Side-chain substitutions in a nanobody directed at trans-aconitate 2-methyltransferase

The starting design was a 113-residue nanobody for which no dependable position on the target could be modelled. The target was trans-aconitate 2-methyltransferase from Alphaproteobacteria, possibly a single domain of it. All structures and outcomes reported here were computed, and remain plausible predictions without experimental confirmation.

Target sequence: MKKGGTFAFQVPHNMDAPSHALMRATANEGPWAAKLKNVREIAVLDPAGYYEILAPHAQSVDIWETEYLHVLRGDDAVYHWVSGTGLRPFVQALDAAEREHFIVAYKAKLNTAYPMRTDGATLFPFKRMFVVVRV

Starting nanobody: DVQLQASGGGSVQAGGSLRLSCVASQNIDSFIEIGWYRQVPGSQRERVALIIFPFTYIAGSVEGRFTISRDNAKNSIYLQMNNLKPEDSAVYYCRAQDYFGYWGQGTQVTVSS

In silico complex, binder last:
């Protein structure tokens, strides 16, 4: 990048959220554990890690995080949220019967961690990291 | 799915040079970071060099000796390793990251006295 430019990116920083911790717990606790040990991991660095890499090249590095509270509707709402993203590597590694059992076990853990409220909402906190570098 | 193919390892004497290549199955501009890690048996993989485009990182232990570069047209990154030392002997892995991390198969580098 040429001097005087601005570079920016954003990425979910949700590895420790129950939605993602419970994926790993489910993967480790079932008969599929050997198949899932090599599933690709979410691998975003912590903010300090990005600062260390970027700061030597920059006039400024601005890093912050925003935690959104999503108000989700419907049964198994968090499952449906993650099924298109973070869950995909786990289910793609399993055959149909294993996948069905995995999903049942995972949904049970999610329903405990993110219970549906009496008003029908499931509250889902979701954190993203933002990085802006000026050179 | 993302595939990374590393190559260019081999045996050299101390003081020698090697150039590692890693070819990605997709445009490398799509990754937040891409680079090289290395591992000796019994140890964890350690970061050697990364590109968080347009920035680069080089580990302190190899600073001044190793250089990372990219060729977008070939979906490739390179690690130029100069003045190699026996302690640089390891399996070198290409790794890319968007939201997920992807690893290539390793390529062995062996540096003899």
């Amino acid at each position: 990048m040429k001097k005087g430019g601005t570079f920016a990116f954003q990425v979910p920083h949700n590895m420790d959220a129950p939605s993602h911790a419970l994926m790993r717990a489910t993967a480790n606790e079932g008969p599929w554990a050997a198949k899932l040990k090599n599933v690709r991991e979410i691998a975003v660095l912590d903010p300090a890690g990005y600062y260390e890499i970027l700061a030597p090249h920059a006039q400024s590095v601005d890093i912050w995080e925003t935690e959104y509270l999503h108000v989700l509707r419907g049964d198994d709402a968090v499952y449906h949220w993650v099924s298109g993203t973070g869950l995909r590597p786990f289910v793609q590694a399993l055959d149909a019967a294993e996948r069905e059992h995995f999903i049942v076990a995972y949904k049970a853990k999610l329903n405990t961690a993110y219970p549906m409220r009496t008003d029908g909402a499931t509250l889902f906190p979701f954190k993203r990291m933002f990085v802006v570098v000026r050179v | 799915d993302v595939q990374l193919q590393a190559s260019g390892g081999g045996s050299v004497q101390a003081g020698g040079s090697l150039r590692l290549s890693c070819v990605a199955s997709q445009n490398i501009d799509s990754f937040i970071e891409i680079g090289w890690y290395r591992q000796v048996p019994g140890s964890q993989r350690e970061r050697v060099a990364l590109i968080i485009f347009p920035f680069t990182y080089i580990a302190g232990s190899v600073e001044g000796r190793f250089t990372i570069s990219r060729d977008n047209a070939k979906n490739s990154i390179y690690l130029q390793m100069n003045n190699l030392k026996p302690e640089d002997s390891a399996v070198y892995y290409c790794r890319a990251q968007d939201y997920f991390g992807y690893w290539g198969q390793g390529t062995q580098v062996t540096v003899s006295s």

Residues are numbered sequentially along each chain, not by an antibody scheme. Each trial altered the working design, meaning the best nanobody up to that point, and was compared with it.

Trial 1. F55H in CDR2 and G101R in CDR3 replaced residues that had no assignable contacts. The variant ranked lower and was set aside. It too lacked a reliable placement, so the cost of these more polar side chains had no structural explanation.

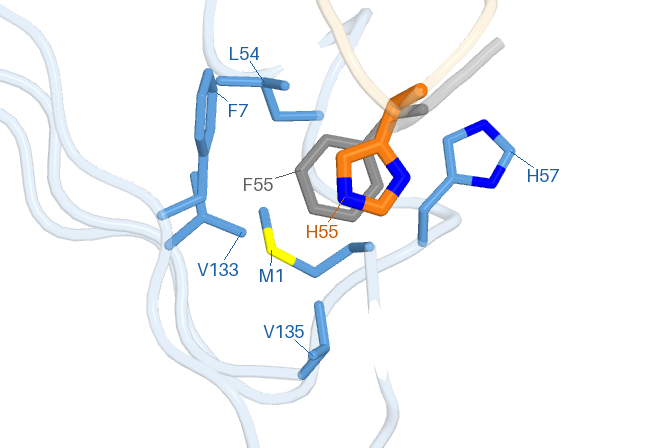
F55H near target Phe7, Leu54 and His57, with the old side chain gray, the new one orange and target residues blue. Dashes in these pictures mark polar contacts in a single prediction; only those that persist from model to model count as bonds in the text.

Trial 2. F53T removed an aromatic ring from CDR2 and Y102F a hydroxyl from CDR3, neither residue having a known partner. The prediction was essentially unchanged. The nanobody still found no settled position, and the starting design was retained.

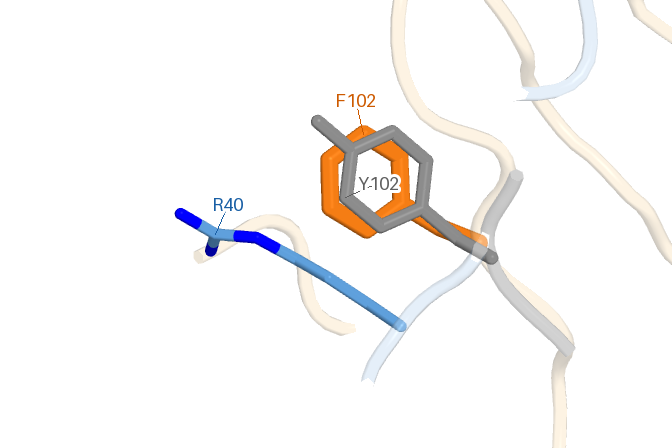
Y102F with target Arg40.

Trial 3. E33M removed a charge from CDR1, while F53R and F55R put charges in place of CDR2 rings, all at positions without defined contacts. This combination scored below the working design and was dropped. Its placement remained uncertain, leaving no basis for blaming one substitution.

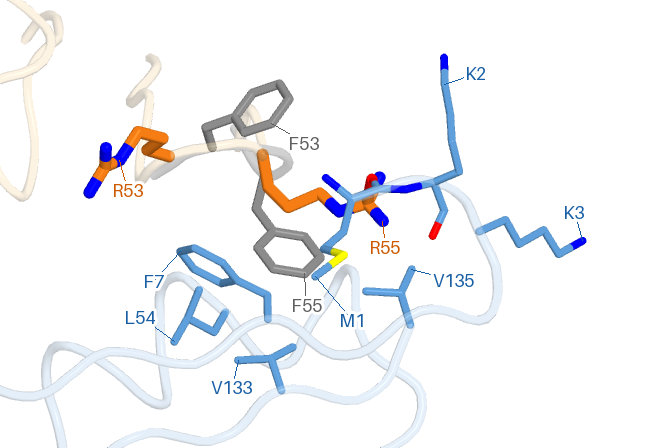
F55R and F53R near target Met1, Lys2, Lys3 and Phe7.

Trial 4. T56I in CDR2 and F100G in CDR3 again changed residues with no established partners. The variant came out ahead in the prediction and became the working design. It adopted a defined pose, in which Ile56 made no consistent contact and Gly100 grazed target Thr85. Removing the bulky ring may have let CDR3 approach the target, although the two substitutions were not separated.

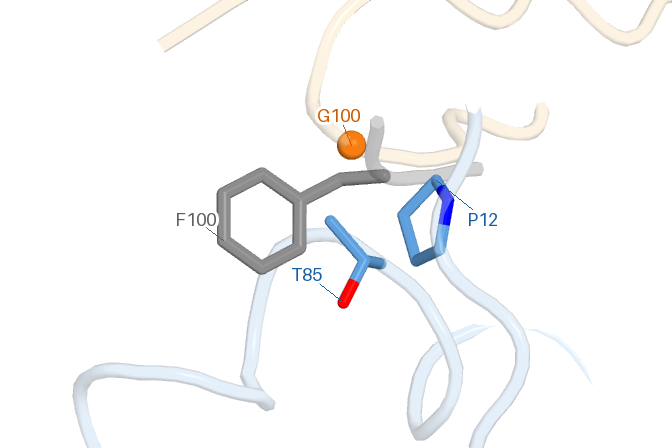
F100G in an overlay of the two designs, with target Pro12 and Thr85.

Trial 5. F55M was paired with Y102W. The nanobody's Phe55 had nestled among target Met1, Phe7, Leu54, His57, Val133 and Val135, while its Tyr102 brushed target Gly84 and Thr85. The result was a much poorer predicted binder, and it was discarded. The defined pose disappeared, perhaps because flexible methionine filled that largely hydrophobic pocket less well than a rigid ring, though the larger tryptophan could also have interfered.

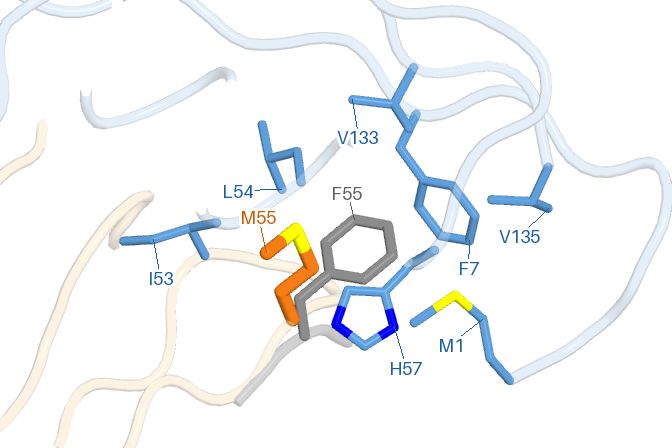
F55M in an overlay of the two designs, with target Phe7, Leu54, Val133 and Val135.

Trial 6. I52S was combined with D98K and G101P. In CDR2, Ile52 had rested against target Phe9, Tyr50 and Ile53; in CDR3, Asp98 had lightly met target Gln10, Val11 and Pro12, and Gly101 target Thr85. The variant ranked far lower and was not kept. No reliable pose survived. Lost hydrophobic packing, a reversed charge and a stiffened loop were all plausible causes.

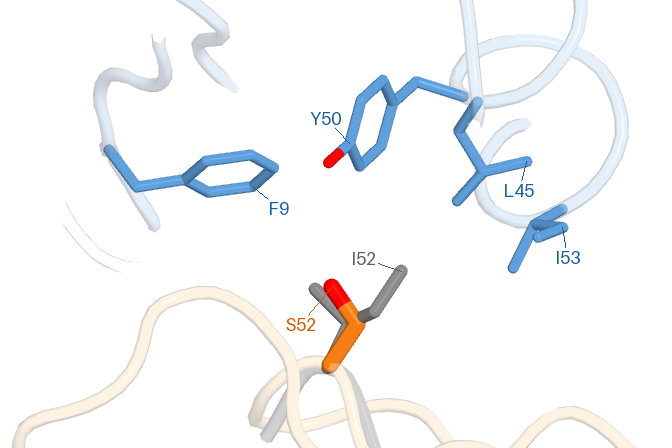
I52S in an overlay of the two designs, with target Phe9, Tyr50 and Ile53.

Trial 7. L50F enlarged a CDR2 residue that just reached target Leu45, and F55M replaced the ring in the pocket around target Phe7 and Leu54. The pair fell far behind in the prediction and was rejected. The nanobody again lost its placement. F55M was common to this trial and trial 5, which cast suspicion on it without isolating it.

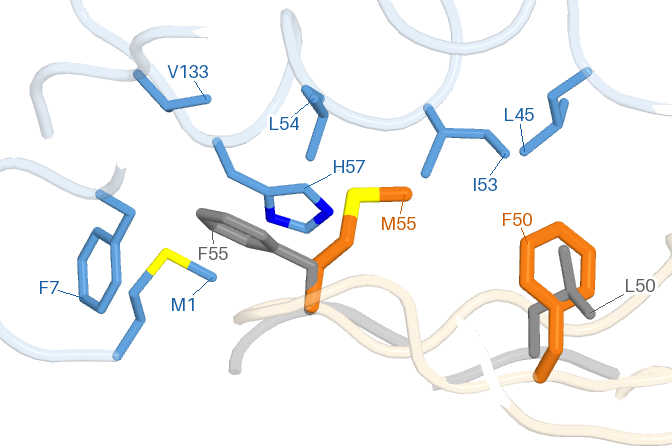
F55M and L50F in an overlay of the two designs, with target Phe7, Leu45 and Leu54.

Trial 8. E33Q alone exchanged an acid for an amide in CDR1, where Glu33 had hydrogen-bonded to target Tyr50. It scored far above the working design and replaced it. Gln33 kept the bond, and the pose shifted. The nanobody's Asp1 now touched target Gln92, its Val2 backbone hydrogen-bonded to that same residue, and its Arg45 bonded to target Asn38. Packing of nanobody Gln97, Tyr99 and Trp103 against target Val11, Arg128 and Ile42, respectively, was lost. A neutral amide probably supplied the hydrogen bond without the cost of burying a charge.

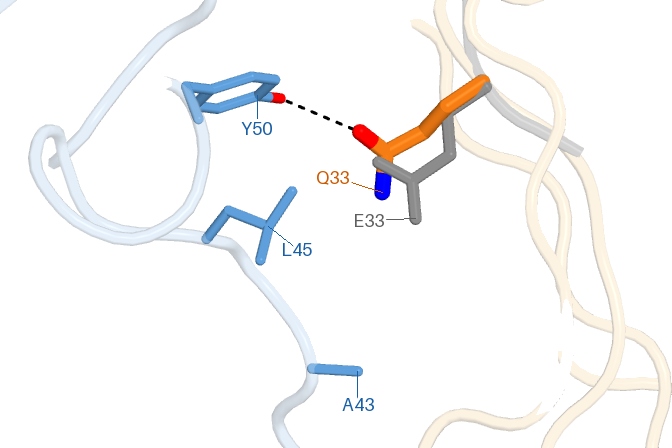
E33Q in an overlay of the two designs, with target Ala43, Leu45 and Tyr50.

Trial 9. I52L and G100N were made together, where Ile52 had lain against target Phe9, Tyr50 and Ile53 and Gly100 had skimmed target Thr85. The variant ranked much lower, so the working design stood. Leu52 reached target Leu54 instead of Ile53, and Asn100 packed against target Thr85. Elsewhere, nanobody Val2, Arg45 and Tyr99 lost contacts with target Gln92, Glu41 and Thr85, respectively, suggesting that one or both substitutions disturbed the wider fit.

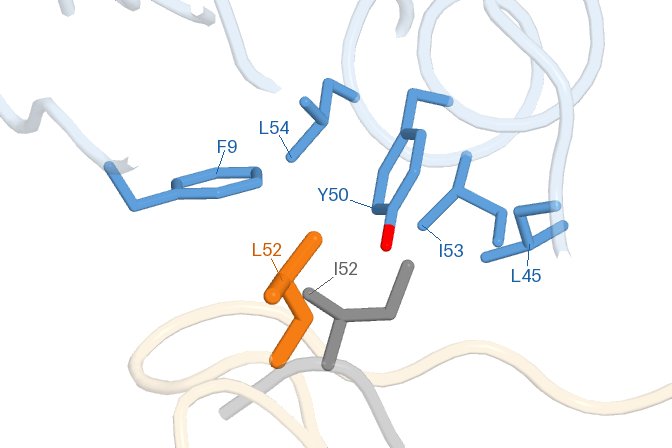
I52L with target Phe9, Tyr50, Ile53 and Leu54.

Trial 10. I52L was next made alone, at the same contact with target Phe9, Tyr50 and Ile53. It gave a far poorer predicted binder and was abandoned. Leu52 again met target Phe9, Tyr50 and Leu54, while the nanobody's Ile56 lost a backbone hydrogen bond to target His57 and its Tyr102 left target Pro89 and Gln92. Because the two side chains are isomers, shape was the likely cause: moving the branch point may have altered how CDR2 sat. This substitution could by itself have accounted for trial 9.

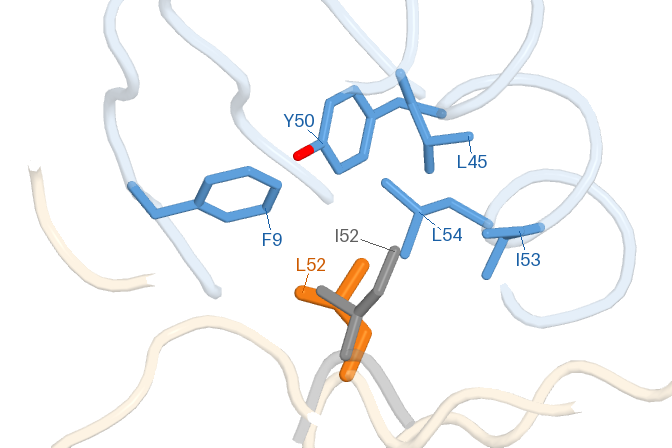
I52L with target Phe9, Leu45, Tyr50 and Leu54.

Trial 11. L50F, F55W and D98E each enlarged a side chain. Leu50 had made glancing contact with target Leu45 and Ile53, Phe55 had occupied its pocket, and Asp98 had no persistent partner. The combination scored far below the working design and was left behind. It could not be placed reliably, possibly because the larger rings crowded the CDR2 interface.

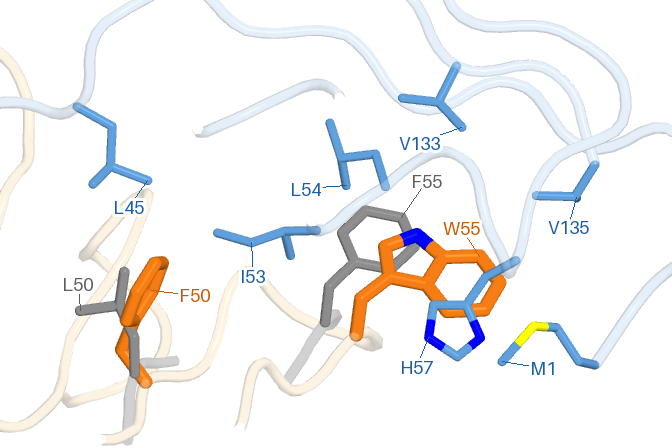
F55W and L50F with target Leu45, Ile53, Leu54 and His57.

Trial 12. D29S in CDR1 accompanied Y99D and G100N in CDR3. Asp29 had no regular contact, Tyr99 had leaned on target Pro12 and Thr85, and Gly100 had only grazed the latter. The variant was a better predicted binder, and all three substitutions were carried forward. Asp99 stayed against target Pro12 and formed a salt bridge with target Arg128, while Asn100 packed on target Thr85 and hydrogen-bonded to the backbone of target Gly86. Ser29 remained unengaged. The nanobody's Asp1 gained a salt bridge to target Arg88, although its Val2 and Tyr102 lost contact with target Gln92. The new polar pairings probably drove the gain, but individual contributions were unresolved.

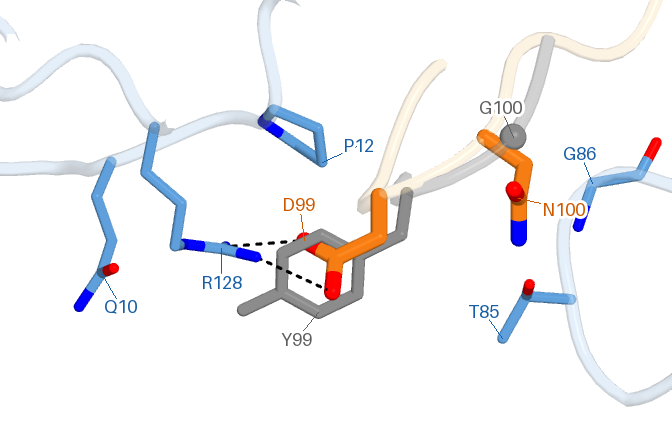
Y99D and G100N with target Pro12, Thr85, Gly86 and Arg128.

Trial 13. Q33F, I52W and Y57F altered CDR1 and CDR2. Gln33 had bonded to target Tyr50, Ile52 had contacted target Phe9 and Tyr50, and Tyr57 had covered target Ile53. The variant came out far behind in the prediction and was not adopted. Its pose became uncertain. Phenylalanine could not replace the amide's hydrogen bond, and tryptophan may have been too large for position 52.

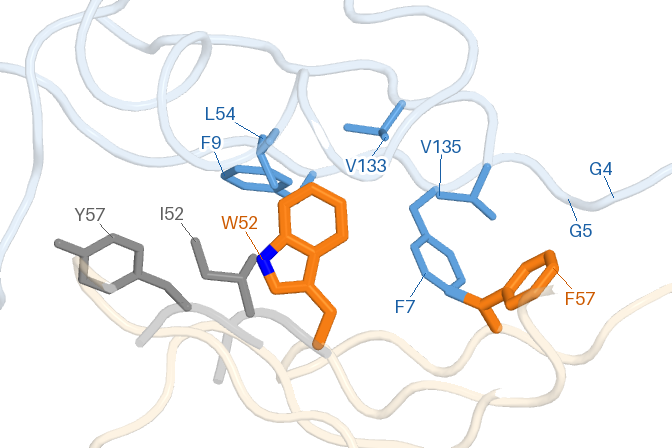
I52W and Y57F with target Phe7, Phe9 and Leu54.

Trial 14. L50M, F55T and D99S changed, respectively, the light contact with target Leu45 and Ile53, the pocket-filling ring, and the acid paired with target Arg128. Together they ranked far lower, and none was retained. No dependable pose remained. Threonine would presumably have left much of the pocket empty, and serine could not form the salt bridge.

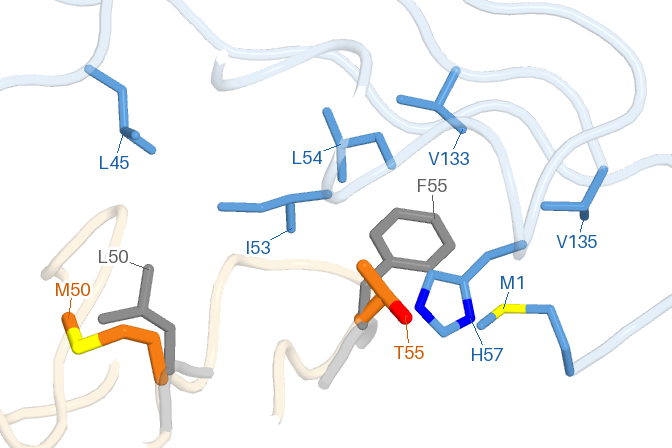
F55T and L50M in an overlay of the two designs, with target Leu45, Ile53, Leu54 and Val133.

Trial 15. Y102M alone replaced the CDR3 ring that lay against target Pro89. The variant scored well below the working design, a large loss, and was discarded. Met102 scarcely reached the proline. Nanobody Arg47 gained a bond to the backbone of target Ala43, and Ile52 regained target Ile53, but the framework's Trp103 lost packing on target Glu41 and Gly104 its backbone bond to target Asn38. The ring may therefore have helped to position the neighbouring framework.

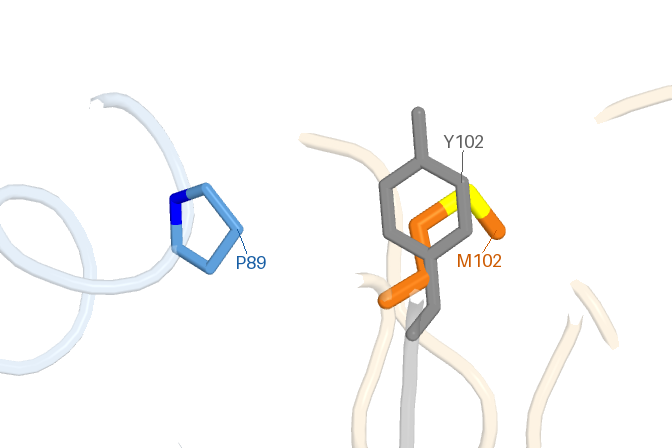
Y102M with target Pro89.

Trial 16. R95Q and Y102H changed CDR3 residues that had rested on target Ala43 and Pro89, respectively. The variant ranked about level with the working design, which was kept. Gln95 preserved its contact, whereas His102 had no lasting partner. Nanobody Gln33 gained a bond to the backbone of target Ala43 and Ile52 touched target Ile53, while Arg45 lost its salt bridge to target Glu41. Losing the proline contact thus seemed insufficient to explain trial 15; histidine may have preserved a structural role of the ring, or R95Q may have compensated.

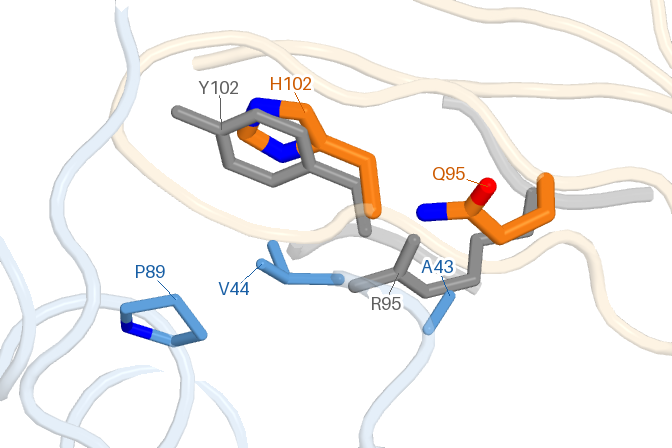
R95Q and Y102H with target Ala43, Val44 and Pro89.

Trial 17. F55W enlarged the ring in the pocket, Y57A trimmed the side chain over target Ile53, and D99R reversed the charge facing target Arg128. A much poorer predicted binder resulted, and the working design was unchanged. The placement was lost, with crowding, reduced packing and repulsion between arginines each a possible contributor.

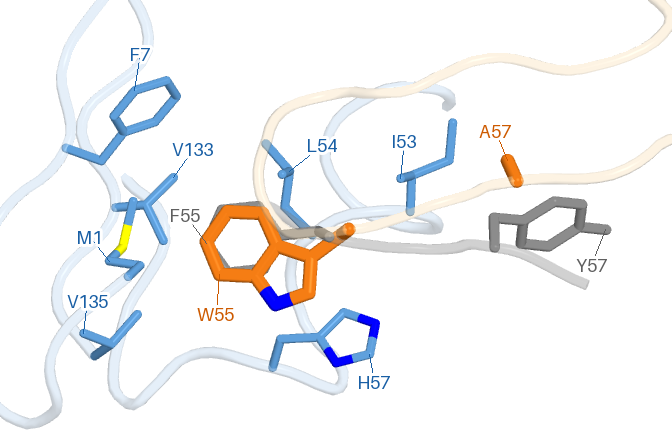
F55W and Y57A with target Phe7, Ile53, Leu54 and His57.

Trial 18. Q33L, I52L and Q97M were introduced together. Gln33 had bonded to target Tyr50, Ile52 had packed against target Phe9 and Tyr50, and CDR3's Gln97 had brushed target Val11, Val44 and Tyr50. The variant ranked far lower and was set aside. Leu33 lost the hydrogen bond and merely grazed target Leu45 and Ile53, Leu52 added target Ile53 and Leu54, and Met97 only skimmed target Tyr50. Nanobody Ile32 left target Val11, though new contacts included a salt bridge from nanobody Arg47 to target Glu52. These additions apparently could not offset the missing bond and the altered shape at position 52.

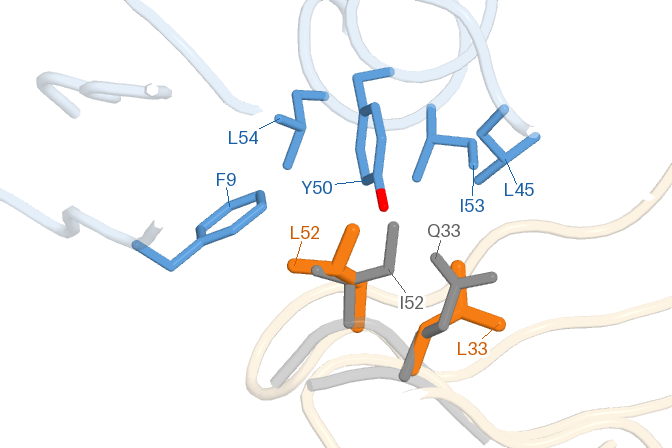
I52L and Q33L with target Phe9, Leu45, Tyr50 and Ile53.

The best design overall came from trial 12 and differed from the start by D29S, E33Q, T56I, Y99D and F100N. It ranked far higher than the starting nanobody and had a confidently modelled interface.

Final nanobody: DVQLQASGGGSVQAGGSLRLSCVASQNISSFIQIGWYRQVPGSQRERVALIIFPFIYIAGSVEGRFTISRDNAKNSIYLQMNNLKPEDSAVYYCRAQDDNGYWGQGTQVTVSS

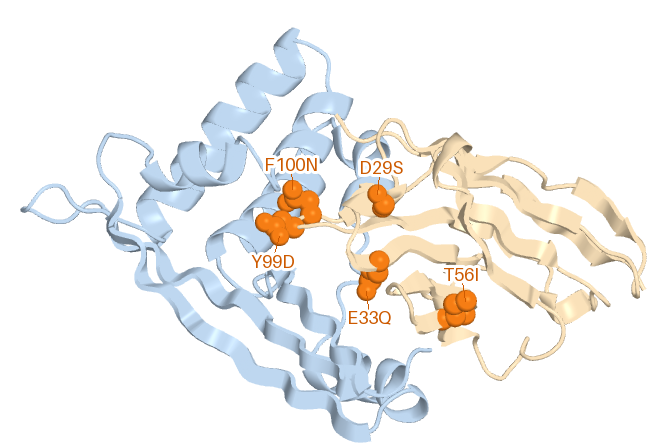
The whole final complex, with the target pale blue, the nanobody pale orange and side chains that differ from the start as orange spheres.

Taken together, the predictions favored a hydrophobic CDR2 fitted between the target's strands and the helix carrying Tyr50 to His57. They preferred isoleucine at nanobody position 52, against target Phe9 and Tyr50, and phenylalanine at 55, in the pocket lined by target Phe7, Leu54, Val133 and Val135. Every variant that replaced Phe55 ranked lower, although each carried other substitutions. Nanobody Ile32, Pro54 and Tyr57 extended this packing.

Around that core, the predictions favored matched polar groups: neutral glutamine at 33 for target Tyr50 and, on evidence from a combined trial, aspartate at 99 for target Arg128 and asparagine at 100 for the target's Thr85–Gly86 loop. The framework also contributed, with Asp1 meeting target Arg88 and Gln92, and Arg45, Trp103 and Gly104 engaging the stretch from target Asn38 to Ala43. A ring at 102 appeared worth keeping. The clearest things to avoid were glutamate at 33, leucine at 52 and methionine at 102, each compared in isolation; less certainly, the predictions disfavored hydrophobic residues at 33, added bulk at 50 or 52, and loss of the acid at 99.